Q: The target is mouse FYVE, RhoGEF and PH domain-containing protein 5 (Fgd5): RALVIAQELLSSEKAYVQMLQHLSLDFHGAVLRALENVEQEGREPLAQEELRQGLRELPAICDLHQGILESLEQRLGDCGEGQPQVADIFLAREQEFEHHAAHILQFDRYLGLLAESCLLSPRLATTVREFEQSSQGGGQSMKHRMLRVVQRLFQYQVLLTDYLNNLCPDSAEYDNTQSALTLISKVTDRANES

The starting nanobody, numbered sequentially, is: QLQLVETGGGLVKPGGSLRLSCVVSGFTFSRYWMAWVRQAPGKELEWVSSISSGGSYTYYEDSVKGRFTISTDNAKNTLYLQMSSLKPEDTAVYYCARESIYDRPLDEYFDHWGQGTQVTVSS

Here is the predicted structure of the unmutated complex.
Amino acid sequence: RALVIAQELLSSEKAYVQMLQHLSLDFHGAVLRALENVEQEGREPLAQEELRQGLRELPAICDLHQGILESLEQRLGDCGEGQPQVADIFLAREQEFEHHAAHILQFDRYLGLLAESCLLSPRLATTVREFEQSSQGGGQSMKHRMLRVVQRLFQYQVLLTDYLNNLCPDSAEYDNTQSALTLISKVTDRANES
Amino acid sequence: QLQLVETGGGLVKPGGSLRLSCVVSGFTFSRYWMAWVRQAPGKELEWVSSISSGGSYTYYEDSVKGRFTISTDNAKNTLYLQMSSLKPEDTAVYYCARESIYDRPLDEYFDHWGQGTQVTVSS
């Protein structure tokens, strides 16, 4: 049923935002501080500058998904009297979503840059290892955590497809959900072409 | 009803190659991320590689990057892991796993597993 799937979208978005907050507040700050020490000691390698730029996107990505989560909570909190309407939440954020999705899909490249930077900086390598071991989600490698960042875009495709299949084809929500799927598919297909 | 069946394991010398296969049934294969996960003797499970739904994006743990290749054949509902330049450290049971479509606690990241196939890299 459509409402059950919308509730799964909400609950999984909560989990995703919590994971993003952990990465954005704890890891991102620790890595940037470690990179700052390298800059003070001399020349910053090009790989570290590109890594720094990629990490600055994490707070913005977290803000995007926090907004999505807040909208989902409002819509589904009000829904006890009607059919869910959540597809426009994604459509309202089309430009922001397209921008940040491009960076999300490049996380494998950022993980490679992190690995190279750790070879050049024992301080950075220690910081990353300590973060991997210190969190309550601990034991999970940084690559595995970052992979979860990317996976969300594909999870949306599955969730929204299942949602669409449980909507009345004549409804506005059906049409909006088709448009949201087109948006997400366009983003994932475009990044695939590069 | 839902099944993941691995084949292709065996004994191989260092520097050698193997190709693992995982035939799946009971779900729409191309809608899910699929993964290979391994467990060396006395060690914890270690994620090896993932492939996105549709097959467009592949990801590898650093220790296997450049040596292993994950791929799919959607017409045959089969996941592959091509392993080359094998090292004794690659000795493990290799599992095919389906990744959950919902974000989960870490211990629920994979919702279905195969039985595993043994890979032994030894002189």

A: All structures here, and all verdicts on how a mutation affects binding, come from computation rather than measurement.

Q: The first round makes Pro105Thr and Leu106Phe in the binder's CDR3. Pro105 has no stable contact, and Leu106 rests against target Gln140. What happens?

A: Computed binding goes up, and this becomes the working design. The binder shifts, and Phe106 meets target Met19, while Thr105 finds no lasting partner. Methionine plausibly suits a hydrophobic side chain, but removing proline may also reshape the loop, so neither mutation gets sole credit.

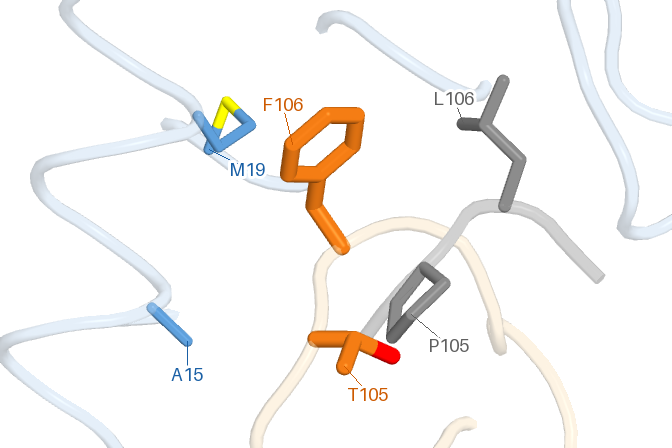
Leu106Phe and Pro105Thr near target Ala15 and Met19, with old side chains gray, new ones orange and target residues blue. Here and below, any dashes link polar atoms that lie close in one sampled model; some don't hold up in repeat predictions, and the text doesn't count them.

Q: What about Phe106Leu, Asp107Ser and Glu108Pro? The old residues respectively touch target Met19, touch Gln136 and graze Arg148.

A: Predicted binding is essentially unchanged, so the working design stays. In a shifted pose, Leu106 contacts target Gln18 and Met19, and Ser107 hydrogen-bonds to the backbone of target Gln136, which Pro108 brushes. Binder Arg31 loses its salt bridge to target Asp162, perhaps offsetting the gains.

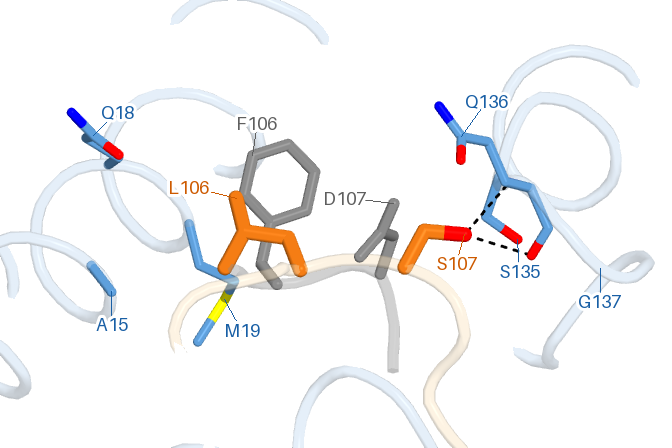
Phe106Leu and Asp107Ser beside target Gln18, Met19 and Gln136.

Q: And Phe106Leu with Ser52Asn in CDR2? Ser52 lies against target Phe154, and Phe106 against target Met19.

A: The pair is computed to be about neutral and is not kept. Asn52 still touches target Phe154, and Leu106 reaches target Met19 and His22. That patch seems to accept either hydrophobic residue.

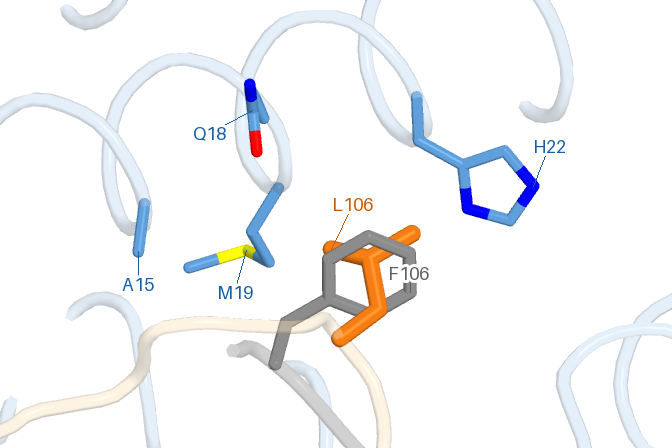
Phe106Leu with target Gln18, Met19 and His22.

Q: How do Ser52Val and Ser100Trp fare? Ser52 contacts target Phe154, while the backbone of Ser100, in CDR3, hydrogen-bonds to target Arg148 and Gln155.

A: Predicted binding is greatly reduced, and both are dropped. No reliable bound structure emerges, so contacts cannot explain it. Tryptophan may be too bulky here, though valine could share the blame.

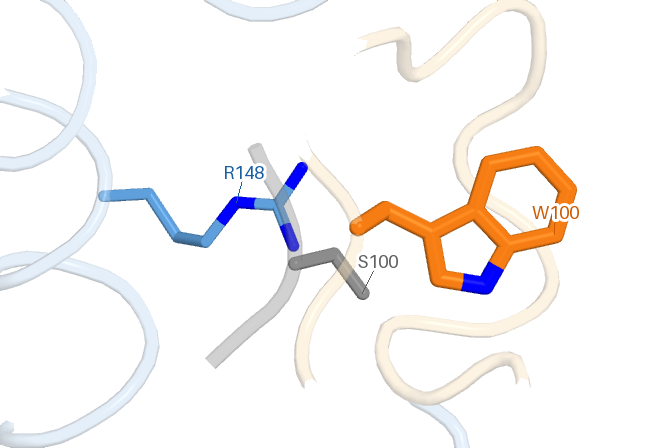
Ser100Trp near target Arg148.

Q: Next is Tyr57His with Phe106Leu. Tyr57, in CDR2, touches target Phe154, Thr188 and Ala191 and hydrogen-bonds to that threonine's backbone. Phe106 sits on target Met19.

A: The pair is expected to help and joins the working design. Leu106 keeps target Met19, while His57 only skims target Ala191 and Asn192. These sparser contacts do not explain the gain.

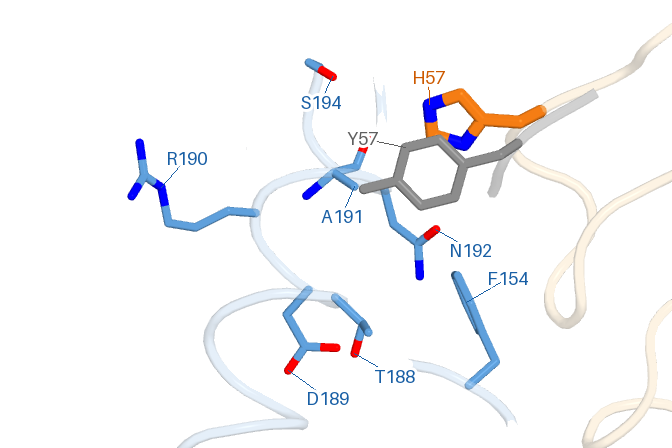
Tyr57His among target Phe154, Thr188, Ala191 and Asn192.

Q: What of His57Tyr, Arg98Lys and Tyr102Trp? His57 has only those faint contacts. In CDR3, Arg98 has no stable partner, and Tyr102 leans on target Glu8 and Ser12.

A: Computed binding goes down, so none is kept. Tyr57 touches target Phe154 and Asn192 and hydrogen-bonds to Asp189, and Trp102 adds target Leu159. Binder Glu99 loses its hydrogen bond to target His144, which may contribute, but no single mutation can be blamed.

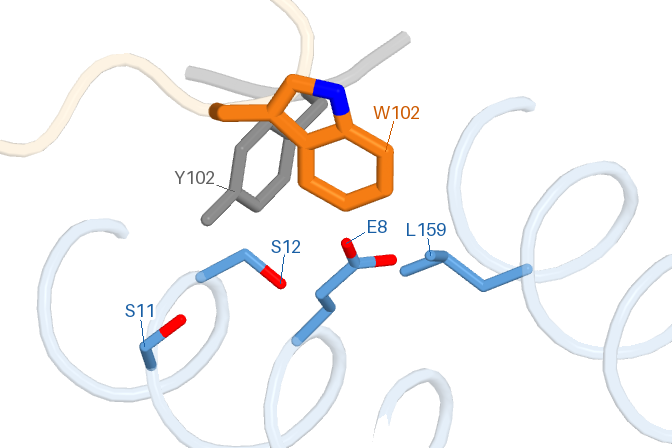
Tyr102Trp beside target Glu8, Ser12 and Leu159.

Q: Suppose His57Tyr comes with Ser56Thr, where the serine hydrogen-bonds to target Asn192?

A: Predicted binding is probably reduced, and the working design stands. The binder shifts, and Tyr57 makes the same contacts as in the previous round, but Thr56 has no steady partner. Its added methyl group may disfavor the geometry that serine's bond needs.

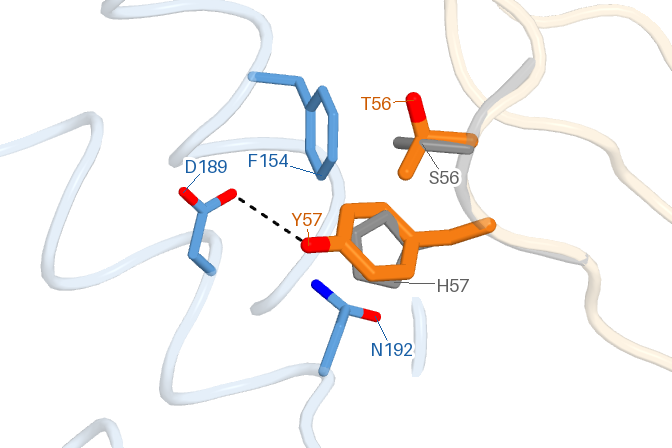
His57Tyr and Ser56Thr near target Phe154, Asp189 and Asn192.

Q: And His57Tyr with Arg31Lys in CDR1, where the arginine forms a salt bridge with target Asp162?

A: This is computed to be unfavorable and is set aside. Lys31 keeps the bridge and adds target Val158, while Tyr57 meets target Phe154 and Asn192. Binder Tyr109 loses a backbone hydrogen bond to target Arg148, but the contacts give no clear cause.

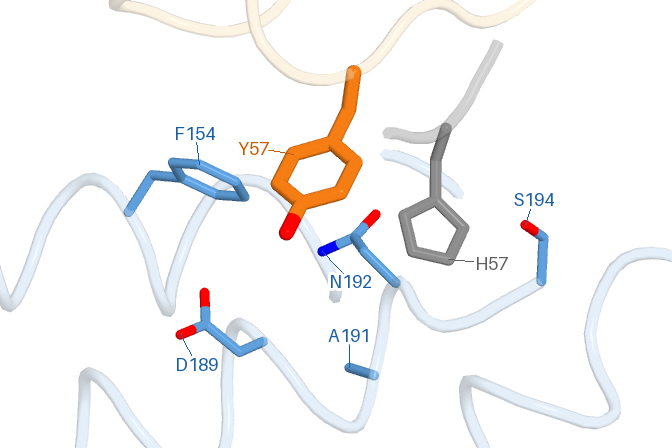
His57Tyr with target Phe154, Asp189 and Asn192.

Q: How about His57Tyr with Ser100Pro? His57 still grazes target Ala191 and Asn192, and Ser100's backbone bonds to target Arg148 and Gln155.

A: Predicted binding is slightly improved, and both enter the working design. Tyr57 contacts target Phe154 and Asn192 and hydrogen-bonds to Asp189, while Pro100 merely brushes target Gln155. Since Tyr57 brings no gain with its other partners, proline may be helping by stiffening CDR3.

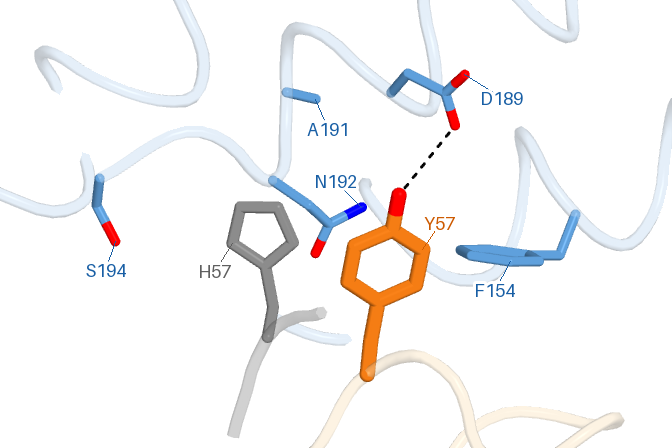
His57Tyr alongside target Phe154, Asp189 and Asn192.

Q: Then Pro100Ser and Arg104Lys? Pro100 lightly touches target Gln155, and Arg104, also in CDR3, forms a salt bridge with target Glu8.

A: They are expected to hurt and are discarded. Ser100 grazes target Arg148 and Gln155, and Lys104 only skims target Ser11 and Ala15. Losing the bridge, which arginine's broad charged group suits, may matter, as may losing proline.

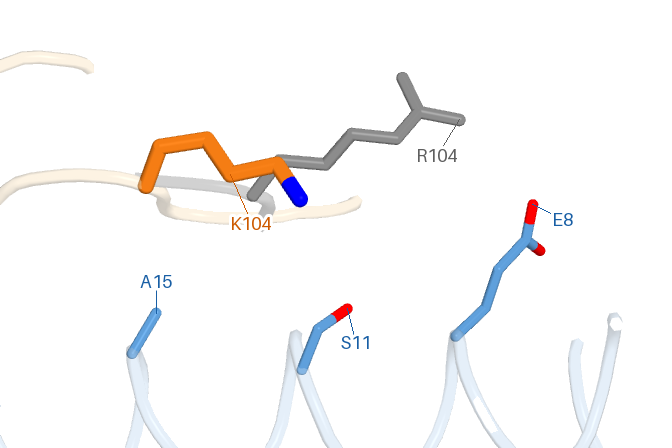
Arg104Lys near target Glu8, Ser11 and Ala15.

Q: What does Pro100Thr do alone, given proline's light contact with target Gln155?

A: Computed binding goes down, so proline stays. Thr100 makes the same faint contact, but binder Ile101 loses target Val158 and binder Tyr102 loses target Glu8. This suggests that proline works by positioning its neighbors.

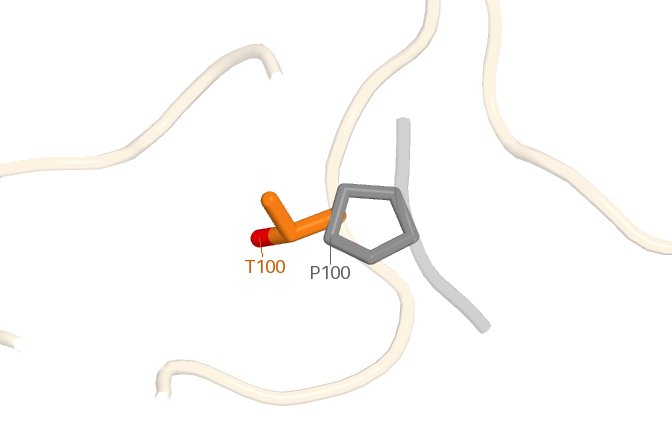
Pro100Thr, with no target residue close enough to draw.

Q: And Ser53Pro in CDR2 with Pro100Ser? The old residues just reach target Phe154 and Gln155, respectively.

A: The combination is computed to be unfavorable and is not adopted. Pro53 settles against target Phe154, and Ser100's backbone bonds to target Gln155. Binder Ile101 again loses target Val158, possibly reflecting a looser loop.

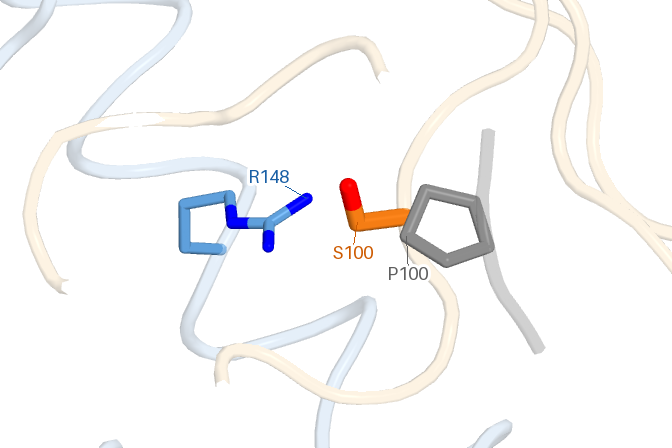
Pro100Ser near target Arg148.

Q: What if Pro100Ser accompanies Ser50Thr, at a CDR2 serine that grazes target Leu147?

A: Predicted binding is reduced, leaving the working design as it is. Thr50 rests on target Leu147, and Ser100's backbone bonds to target Arg148 and Gln155. However, binder Tyr57 leaves target Phe154 and Asn192, and binder Trp47 leaves target Leu147, which may outweigh those gains.

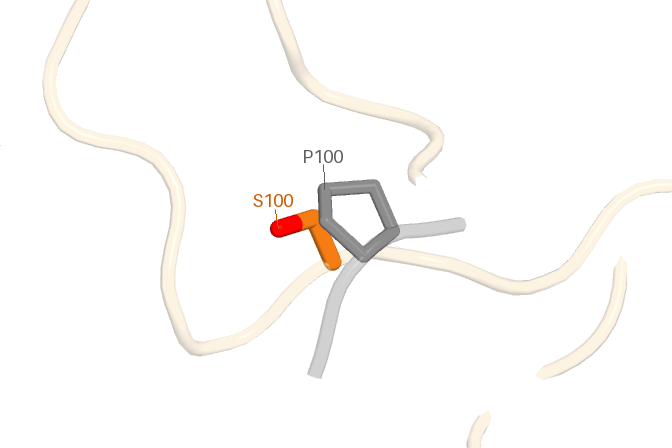
Pro100Ser, with no target residue within drawing distance.

Q: And Pro100Ser with Tyr102Phe? Tyr102 now contacts target Glu8, Ser12, Gln155 and Leu159.

A: This is expected to hurt, and neither mutation is kept. Ser100's backbone bonds to target Gln155, but Phe102 retains only target Leu159. Tyrosine's hydroxyl likely suits the polar neighbors, though its effect cannot be separated from proline's.

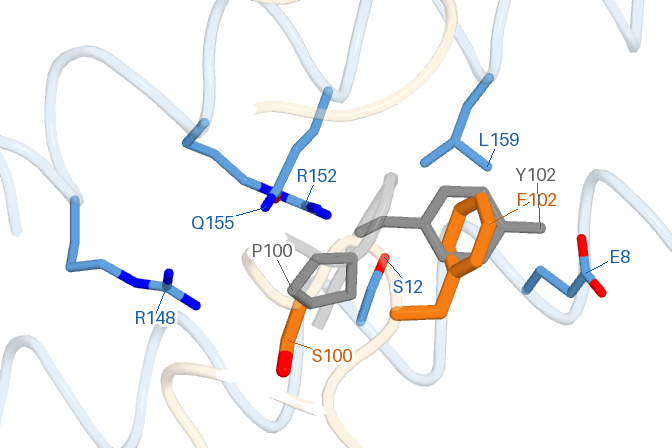
Tyr102Phe and Pro100Ser with target Glu8, Ser12, Gln155 and Leu159.

Q: Which design comes out best overall?

A: The working design from round nine: QLQLVETGGGLVKPGGSLRLSCVVSGFTFSRYWMAWVRQAPGKELEWVSSISSGGSYTYYEDSVKGRFTISTDNAKNTLYLQMSSLKPEDTAVYYCAREPIYDRTLDEYFDHWGQGTQVTVSS

It differs from the start only by Ser100Pro and Pro105Thr, since positions 57 and 106 return to their original residues. Predicted binding is greatly improved over the start, with moderate confidence in the modelled interface. Neither new residue makes much contact, so the gain plausibly comes from CDR3's shape.

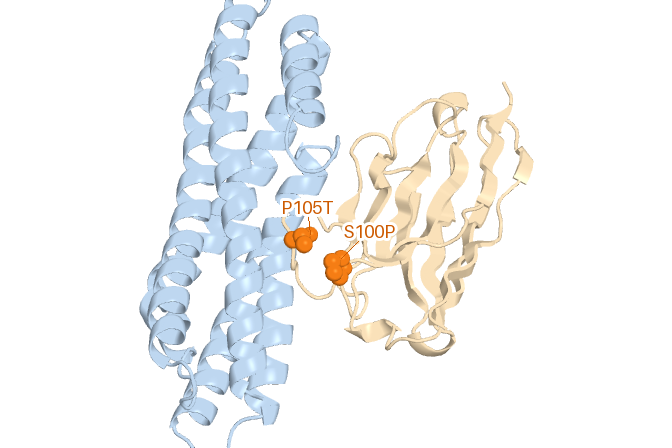
The final complex, with the target pale blue, the binder pale orange, and Ser100Pro and Pro105Thr as orange spheres.

Q: What does this target want from a binder?

A: The predictions favor a CDR3 with Pro100 and Thr105 that presents hydrophobic residues at 101 and 106 to target Val158 and Met19. They also favor tyrosine at 102, spanning target Leu159 and its polar surroundings, and arginine at 104, facing target Glu8.

Elsewhere in the model, binder aromatics Trp33, Trp47, Tyr57 and Tyr59 cover target Leu147 and Phe154, although histidine also serves at 57. Binder Arg31, Asp62 and Asp103 pair with the opposite charges of target Asp162, Lys143 and Arg148. Most of these positions are never varied, so their importance is inferred from contacts.

The predictions argue against replacing Pro100 and, less certainly, against lysine at 31 or 104, threonine at 56, and other aromatics at 102. The largest computed loss comes from tryptophan at 100 combined with valine at 52.